The binder covers a surface made mostly of loops, where acidic side chains mix with exposed aromatic rings. It belongs to a Knr4/Smi1-like domain-containing protein from Gammaproteobacteria.

Target sequence: MEEFEIKIPSDIQIADAQKKLGFRFPKEYVAFIKSGYDLGDAPLEALEIVDPPSYADIYEALESARKFYDLPAELLPICEDSSDYYCINDKGEVVFWSHNGITDEKWENVAIWRNHIVLEAGE

Starting design, a helical minibinder of 73 residues: QSYLHEFEEEKKEIENSPELQKIYQEAKEAMHRVKTDPSLSPFERHMLKPYVRSLVKEMKMKARQKRKEREAQ

Modelled complex:
């Protein structure tokens, strides 16, 4: 079961992830990572900063999203929902990328997005 | 840290449920295939990861439901 335990990356691993992914992480995303990617009872799981890559790793997920779904280069996927992605843009906002393109859904930051997801799960 | 407490409670439910043990074993086997099966195309490998995630999510959600039912008694 330990293979499915969430492991929180160190500050060094987070710095490495930013370099490997080519993104600067907003402070709200770093806080989300350090909470253990806490989405409460939502039926979603966040993409994880893990090395070596796993079933949930963000590295291969970004590669696949770009390769198979033409995810724009400025979007960092942080949570997958059935081949659709919640992503951070270059303003630190969260947007929802459908495999058919970006939608109208937008949240000011990761903290607001996370709270929305948790509230919807409780309905 | 609340996520460590949640994981330990989930682990207990999974260890004590034959149904959840089946899901756990299937998730382990699928994750092993992701790592080691050279016959998977890149797209097949890409789709197998979400399958593993869906099994893990199902396992955790069912473990939480079983715990809530037990605690409501």
């Amino acid at each position: 079961m330990e293979e499915f335990e969430i492991k929180i990356p160190s500050d060094i691993q987070i710095a490495d992830a930013q370099k490997k992914l080519g993104f600067r992480f907003p402070k709200e995303y770093v806080a989300f990572i350090k909470s253990g990617y806490d989405l409460g009872d939502a039926p979603l799981e966040a993409l994880e900063i893990v090395d070596p890559p796993s079933y949930a790793d963000i590295y291969e997920a970004l590669e696949s999203a770009r390769k198979f779904y033409d995810l724009p280069a400025e979007l960092l996927p942080i949570c997958e929902d059935s081949s659709d992605y919640y992503c951070i843009n270059d303003k630190g906002e969260v947007v929802f990328w459908s495999h058919n393109g970006i939608t109208d859904e937008k949240w000011e930051n990761v903290a607001i997005w996370r709270n929305h997801i948790v509230l919807e799960a409780g309905e | 840290q609340s996520y460590l407490h949640e994981f330990e409670e989930e682990k207990k439910e999974i260890e004590n449920s034959p149904e959840l043990q089946k899901i756990y074993q299937e998730a382990k086997e699928a994750m092993h295939r992701v790592k080691t099966d050279p016959s998977l195309s890149p797209f097949e490998r890409h789709m197998l990861k979400p399958y593993v995630r869906s099994l893990v999510k199902e396992m955790k959600m069912k473990a939480r439901q079983k715990r809530k039912e037990r605690e409501a008694q």

All structures and binding outcomes here are computed predictions, not laboratory measurements. Each step makes replacements in the running best binder, initially the starting design.

Binder Ala27, in helix 2, rests against target Phe4, while Lys60, in helix 3, grazes target Phe4, Ile6 and Glu45. How does the A27W and K60H variant stack up against the running best? It is predicted to fall far behind, with no reliable bound arrangement. Tryptophan may be too large for alanine's space, though the histidine could also contribute.

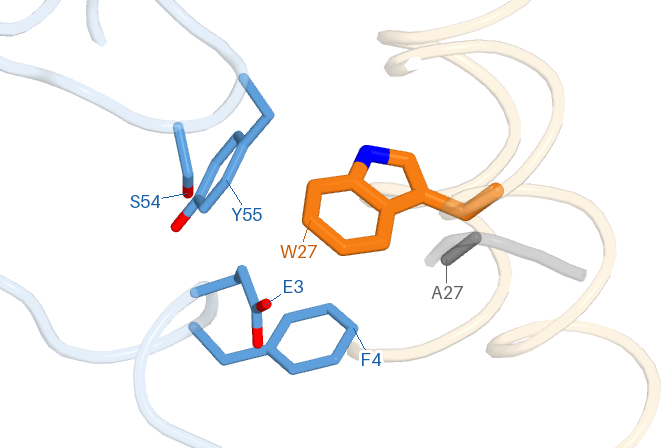
A27W beside target Phe4 and Tyr55, with the old side chain gray, the new one orange and target residues blue. Each close-up shows one of several predicted models, with close polar atoms joined by dashes; the text goes by what most predictions agree on, which may be fewer bonds.

Binder Glu15, in helix 1, touches target Met1. Tyr24, in helix 2, lies against target Met1, Glu3 and Phe4, hydrogen bonding to Glu3 and the Met1 backbone. How do E15N and Y24F affect the bound state? It is predicted to be greatly destabilised, and the binder's placement becomes uncertain. Losing the tyrosine hydroxyl is a plausible cause, but is not tested alone.

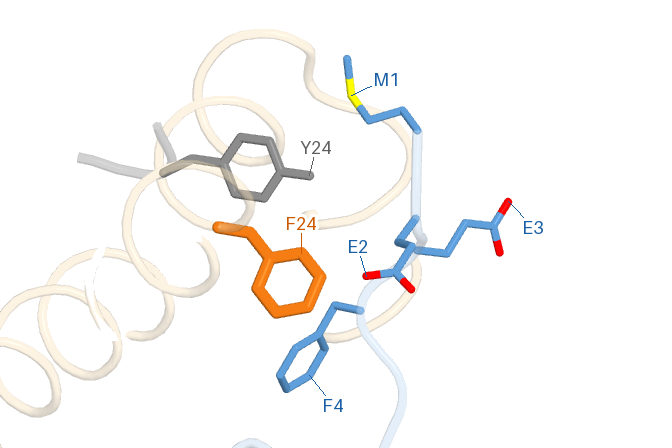
Y24F beside target Met1, Glu3 and Phe4.

In binder helix 3, Phe43 meets target Phe68, and Val56 sits against target Phe4 and Tyr55. What would you anticipate from F43N and V56Y? The prediction is a steep decline, without a trustworthy complex. Asparagine probably gives up an aromatic contact, while tyrosine may crowd the two target rings.

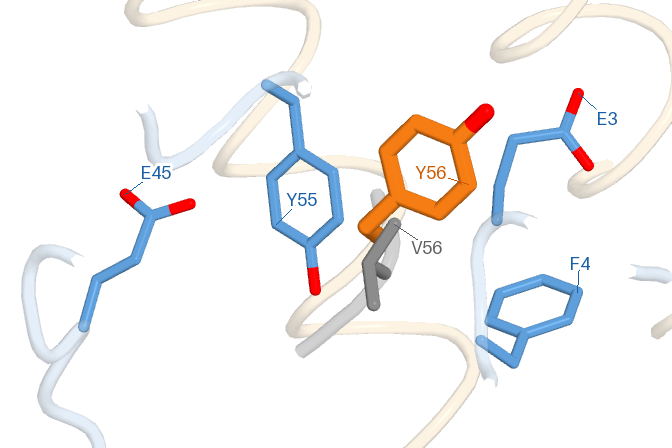
V56Y beside target Phe4, Glu45 and Tyr55.

Binder Lys11, in helix 1, touches target Met1 and forms a salt bridge with Glu2. Val52, in helix 3, contacts target Tyr55. Can you order K11Q with V52R without worrying about losing binding? No, predicted binding drops sharply, and no dependable pose emerges. The lost charge pair, a long charged side chain in valine's nonpolar spot, or both could be responsible.

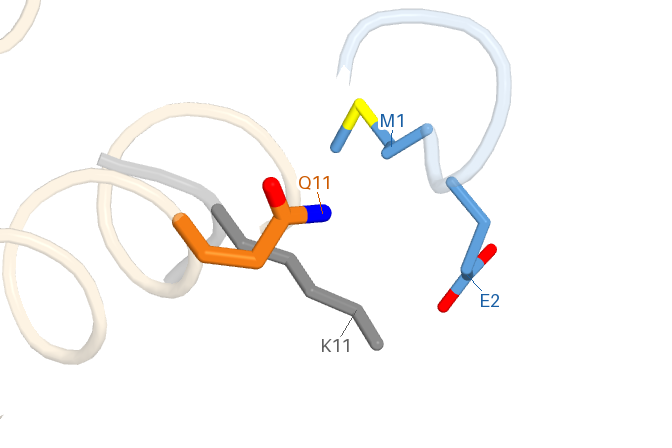
K11Q beside target Met1 and Glu2, with the variant laid onto the earlier design's pose.

Binder Tyr3, in helix 1, lies on target Ile8 and Gly36. His46, in helix 3, nestles among target Ser64, Phe68 and Tyr69, hydrogen bonding to the last. Y3L with H46Q: good idea or bad? Bad, as computed binding drops. The pose is uncertain, so it is only an inference that the original rings fit these patches better.

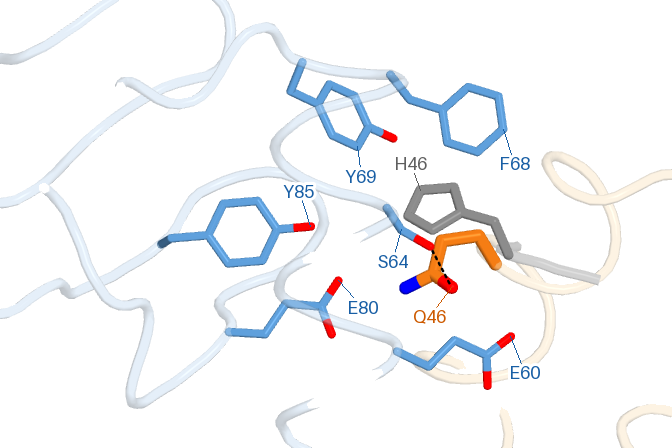
H46Q beside target Ser64, Phe68 and Tyr69.

Binder Met31, in helix 2, touches target Glu3, Phe4 and Tyr55. Lys49, in helix 3, touches target Tyr55, pairs with Asp57 and Glu60, and hydrogen bonds to the Ser54 backbone. How does M31Y with K49L compare with the running best? It comes out far ahead in the prediction, and both replacements carry forward.

Tyr31 lies against target Phe4, Ser54 and Tyr55 and hydrogen bonds to the Tyr55 backbone. Leu49 keeps only a contact with target Glu60, which also loses its salt bridge to binder Arg45. Better aromatic packing may outweigh the lost charge pairs, although the two replacements share the credit.

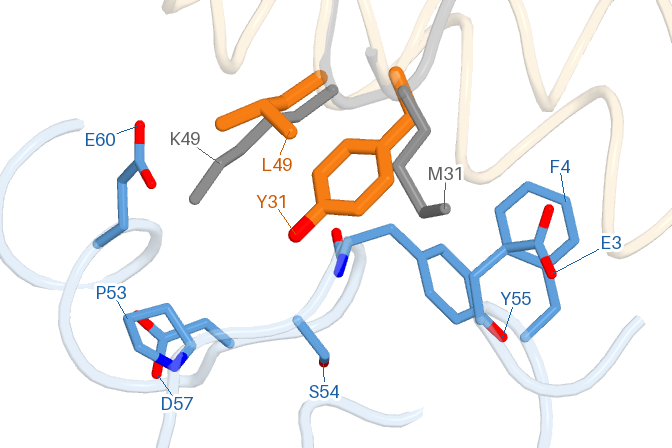
M31Y and K49L beside target Phe4, Ser54, Tyr55, Asp57 and Glu60.

Binder Ile14, in helix 1, touches target Met1, and Tyr31 holds the contacts just described. What do I14L and Y31W do to the bound state? Its modelled stability is about the same, and neither is kept. Leu14 still meets target Met1, and Trp31 covers the same three residues without the hydrogen bond, suggesting that the ring matters more than the hydroxyl.

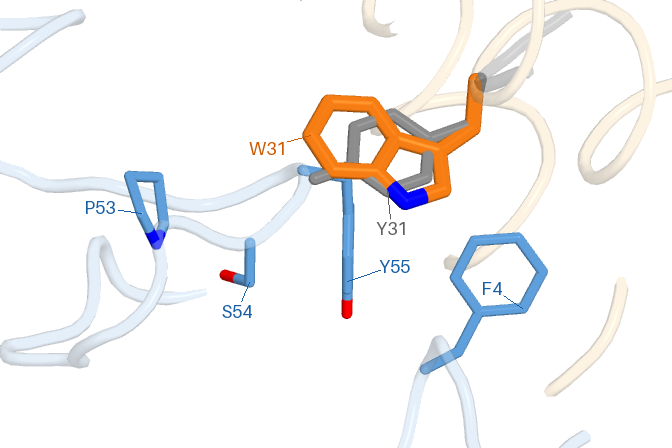
Y31W beside target Phe4, Ser54 and Tyr55.

In binder helix 3, Pro42 only brushes target Lys67 and Phe68, and Pro50 scarcely reaches target Glu80. What would you expect from P42D and P50V? An improvement is predicted, and both join the running best. Asp42 forms a salt bridge with target Lys67, Val50 meets target Ser82, and binder His46 gains a hydrogen bond to target Ser64. Besides adding contacts, the pair may steady the helix by removing an internal proline.

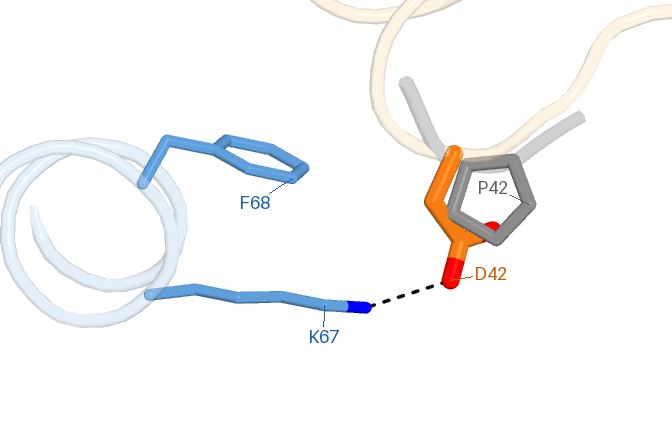
P42D beside target Lys67 and Phe68.

Binder Leu49 now touches target Tyr55 and Glu60, while Ile14 remains on target Met1. Can you order I14L with L49R without sacrificing binding? Yes, binding is expected to hold steady, though the running best stays unchanged. Leu14 preserves its contact, and Arg49 pairs with target Glu60 but leaves Tyr55, perhaps an even trade.

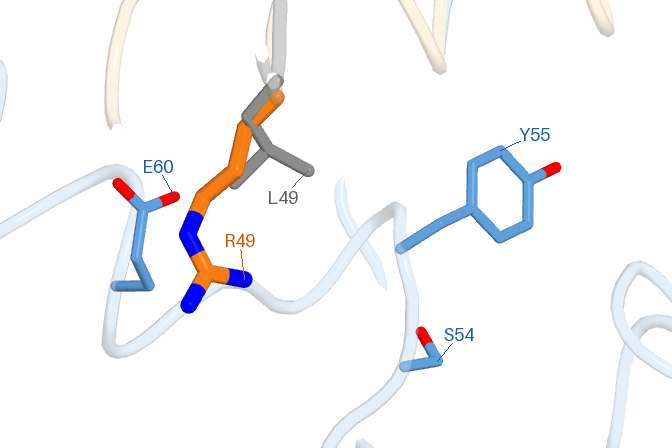
L49R beside target Ser54, Tyr55 and Glu60.

Binder Ala30, in helix 2, has no consistent target contact, whereas Leu49 lies on target Tyr55 and Glu60. Is A30V with L49P a good idea or a bad one? A bad one: predicted binding falls. Val30 makes no steady contact either, and Pro49 retains only target Glu60. Binder Tyr31 loses its hydrogen bond, and Val50 leaves target Ser82. Proline may distort helix 3, though an effect of valine cannot be excluded.

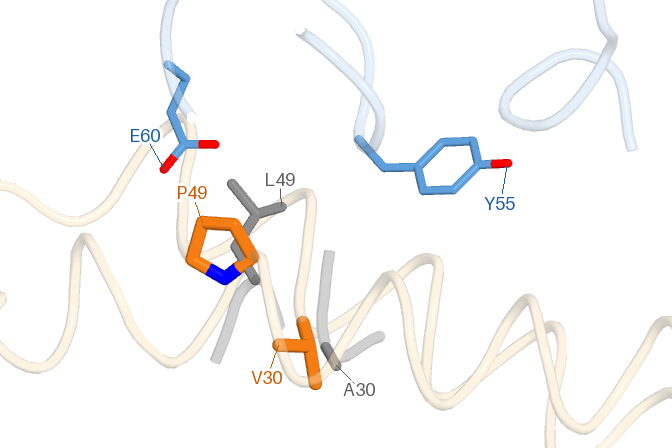
L49P and A30V, shown with target Tyr55 and Glu60.

In binder helix 1, Phe7 touches target Met1 and Glu5, and Ile14 shares that methionine. Where does F7N with I14R stand against the running best? Roughly level in predicted binding, and it is not adopted. Both new side chains merely skim target Phe4. The pose shifts, taking binder Tyr24 off target Met1 and bringing binder Leu4 onto target Tyr55, so new contacts may offset lost ones.

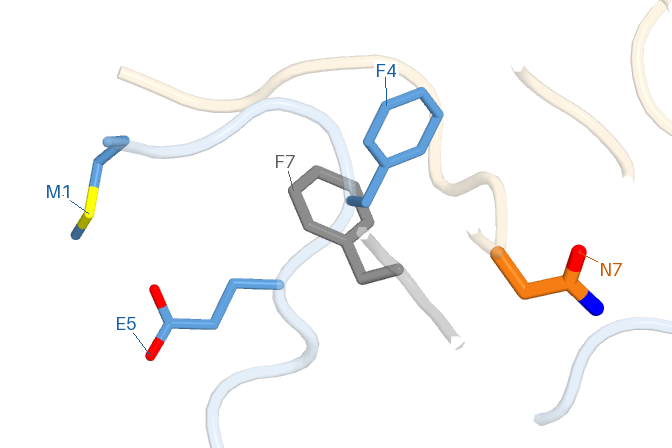
F7N beside target Met1, Phe4 and Glu5.

Binder Tyr3 now rests on target Gly36, and Leu49 on target Tyr55 and Glu60. How would you characterise the impact of Y3K and L49Y? The computed bound state is about as stable, and neither carries forward. Lys3 reaches target Ile6 as well as Gly36, and Tyr49 keeps leucine's partners, so both positions seem accommodating.

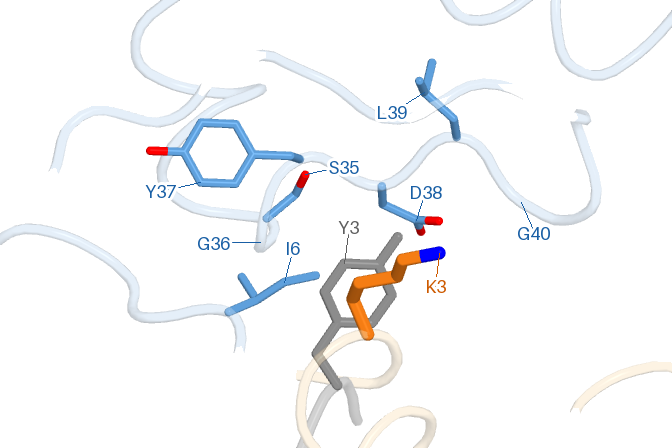
Y3K beside target Ile6, Gly36 and Asp38.

In binder helix 3, Arg53 forms salt bridges with target Glu60 and Glu80, lies against Tyr55 and hydrogen bonds to its backbone. Binder Met61 touches target Pro43. What would you anticipate from R53L and M61R? Essentially no change is predicted, and the running best stands. Leu53 contacts target Glu45, Tyr55 and Glu80, while Arg61 finds no steady partner. The contacts do not readily explain why losing those polar bonds costs so little.

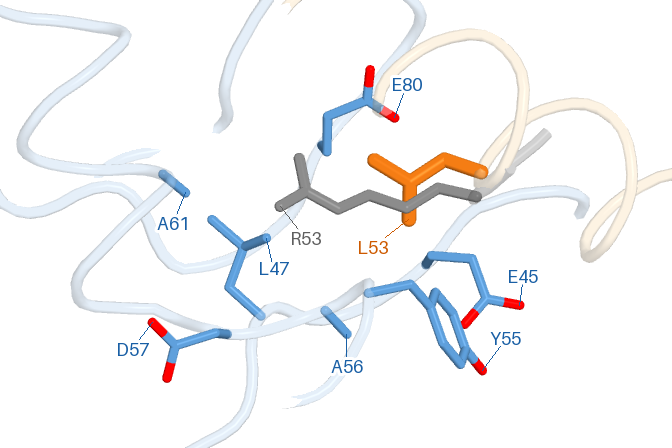
R53L beside target Glu45, Tyr55 and Glu80.

Binder Tyr31 sits on target Ser54 and Tyr55 with its hydrogen bond intact, and Asp42 pairs with target Lys67. Can you order Y31E with D42W and count on keeping binding? No, a large drop is predicted, leaving no credible pose. Glutamate trades a ring for negative charge near an acidic surface, and tryptophan cannot form the salt bridge. Either might explain the loss.

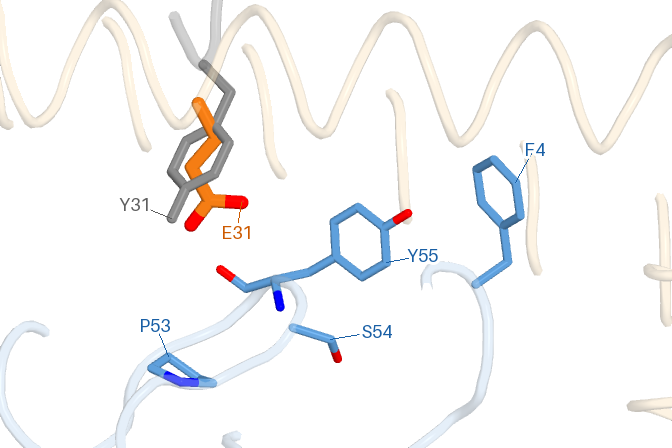
Y31E beside target Phe4, Ser54 and Tyr55.

Binder Leu49 contacts target Tyr55 and Glu60, while binder Lys60 now hydrogen bonds to target Tyr55 and the Phe4 backbone. L49K with K60Q: good idea or bad? Neither, really. Modelled binding holds steady, and the pair is set aside. Lys49 recovers its original polar bonds, while Gln60 only grazes target Phe4 and Tyr55. The effects may cancel, or both may be small.

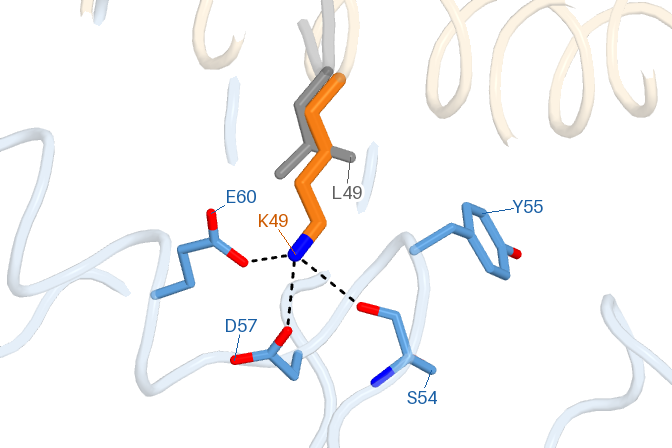
L49K beside target Ser54, Tyr55, Asp57 and Glu60.

Binder Phe7 lies on target Met1 and Glu5, and Lys60 makes its hydrogen bonds to target Phe4 and Tyr55. How does F7L with K60W stack up against the running best? It is predicted to be ahead, and both are kept.

Trp60 covers target Met1 and Glu5 and still hydrogen bonds to the Phe4 backbone. Leu7 just brushes target Ile6, and binder Lys11 gains a salt bridge with target Glu5. Tryptophan seems to take over the surface that phenylalanine vacates, so the replacements may work together.

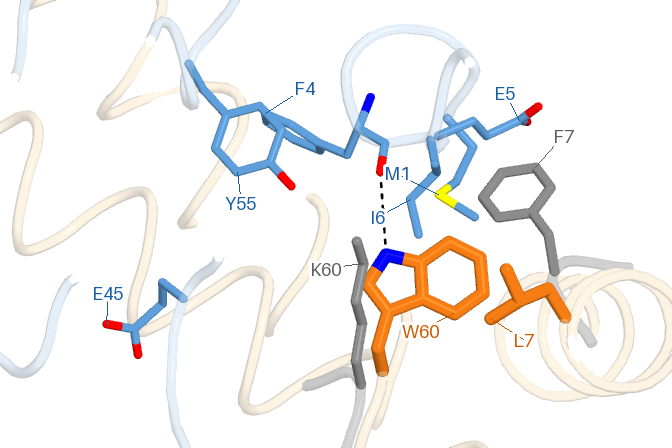
K60W and F7L beside target Met1, Phe4, Glu5 and Ile6.

The best design overall carries F7L, M31Y, P42D, K49L, P50V and K60W. It has a confidently modelled interface and is predicted to bind far better than the start.

Its sequence: QSYLHELEEEKKEIENSPELQKIYQEAKEAYHRVKTDPSLSDFERHMLLVYVRSLVKEMWMKARQKRKEREAQ

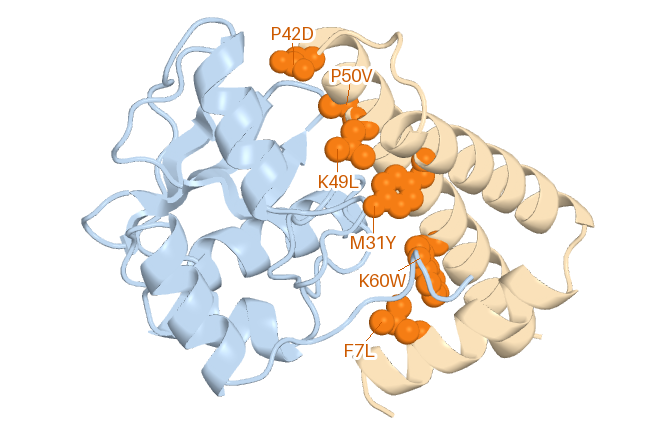
The whole final complex, with the target pale blue, the binder pale orange and side chains that differ from the start as orange spheres.

The predictions favor a binder that surrounds target Phe4 and Tyr55 with an aromatic ring at position 31 and compact side chains at 27, 52 and 56. They also favor binder Tyr24 and Trp60, the latter alongside Leu7, which combine packing with hydrogen bonds to the target's first few residues. Along helix 3, the preferred design sets Phe43 and His46 against target Phe68, Asp42 opposite target Lys67, and valine at 50. Binder Arg64 and Lys68 pair with target Asp41, but their importance is untested.

Binder positions 7, 14 and 53 appear more forgiving, and 49 accepts leucine, lysine, arginine or tyrosine. With the caution that every replacement comes paired with another, the predictions argue against bulky side chains at 27, 52 and 56, an acid at 31, proline at 49, and removing the hydroxyl at 24.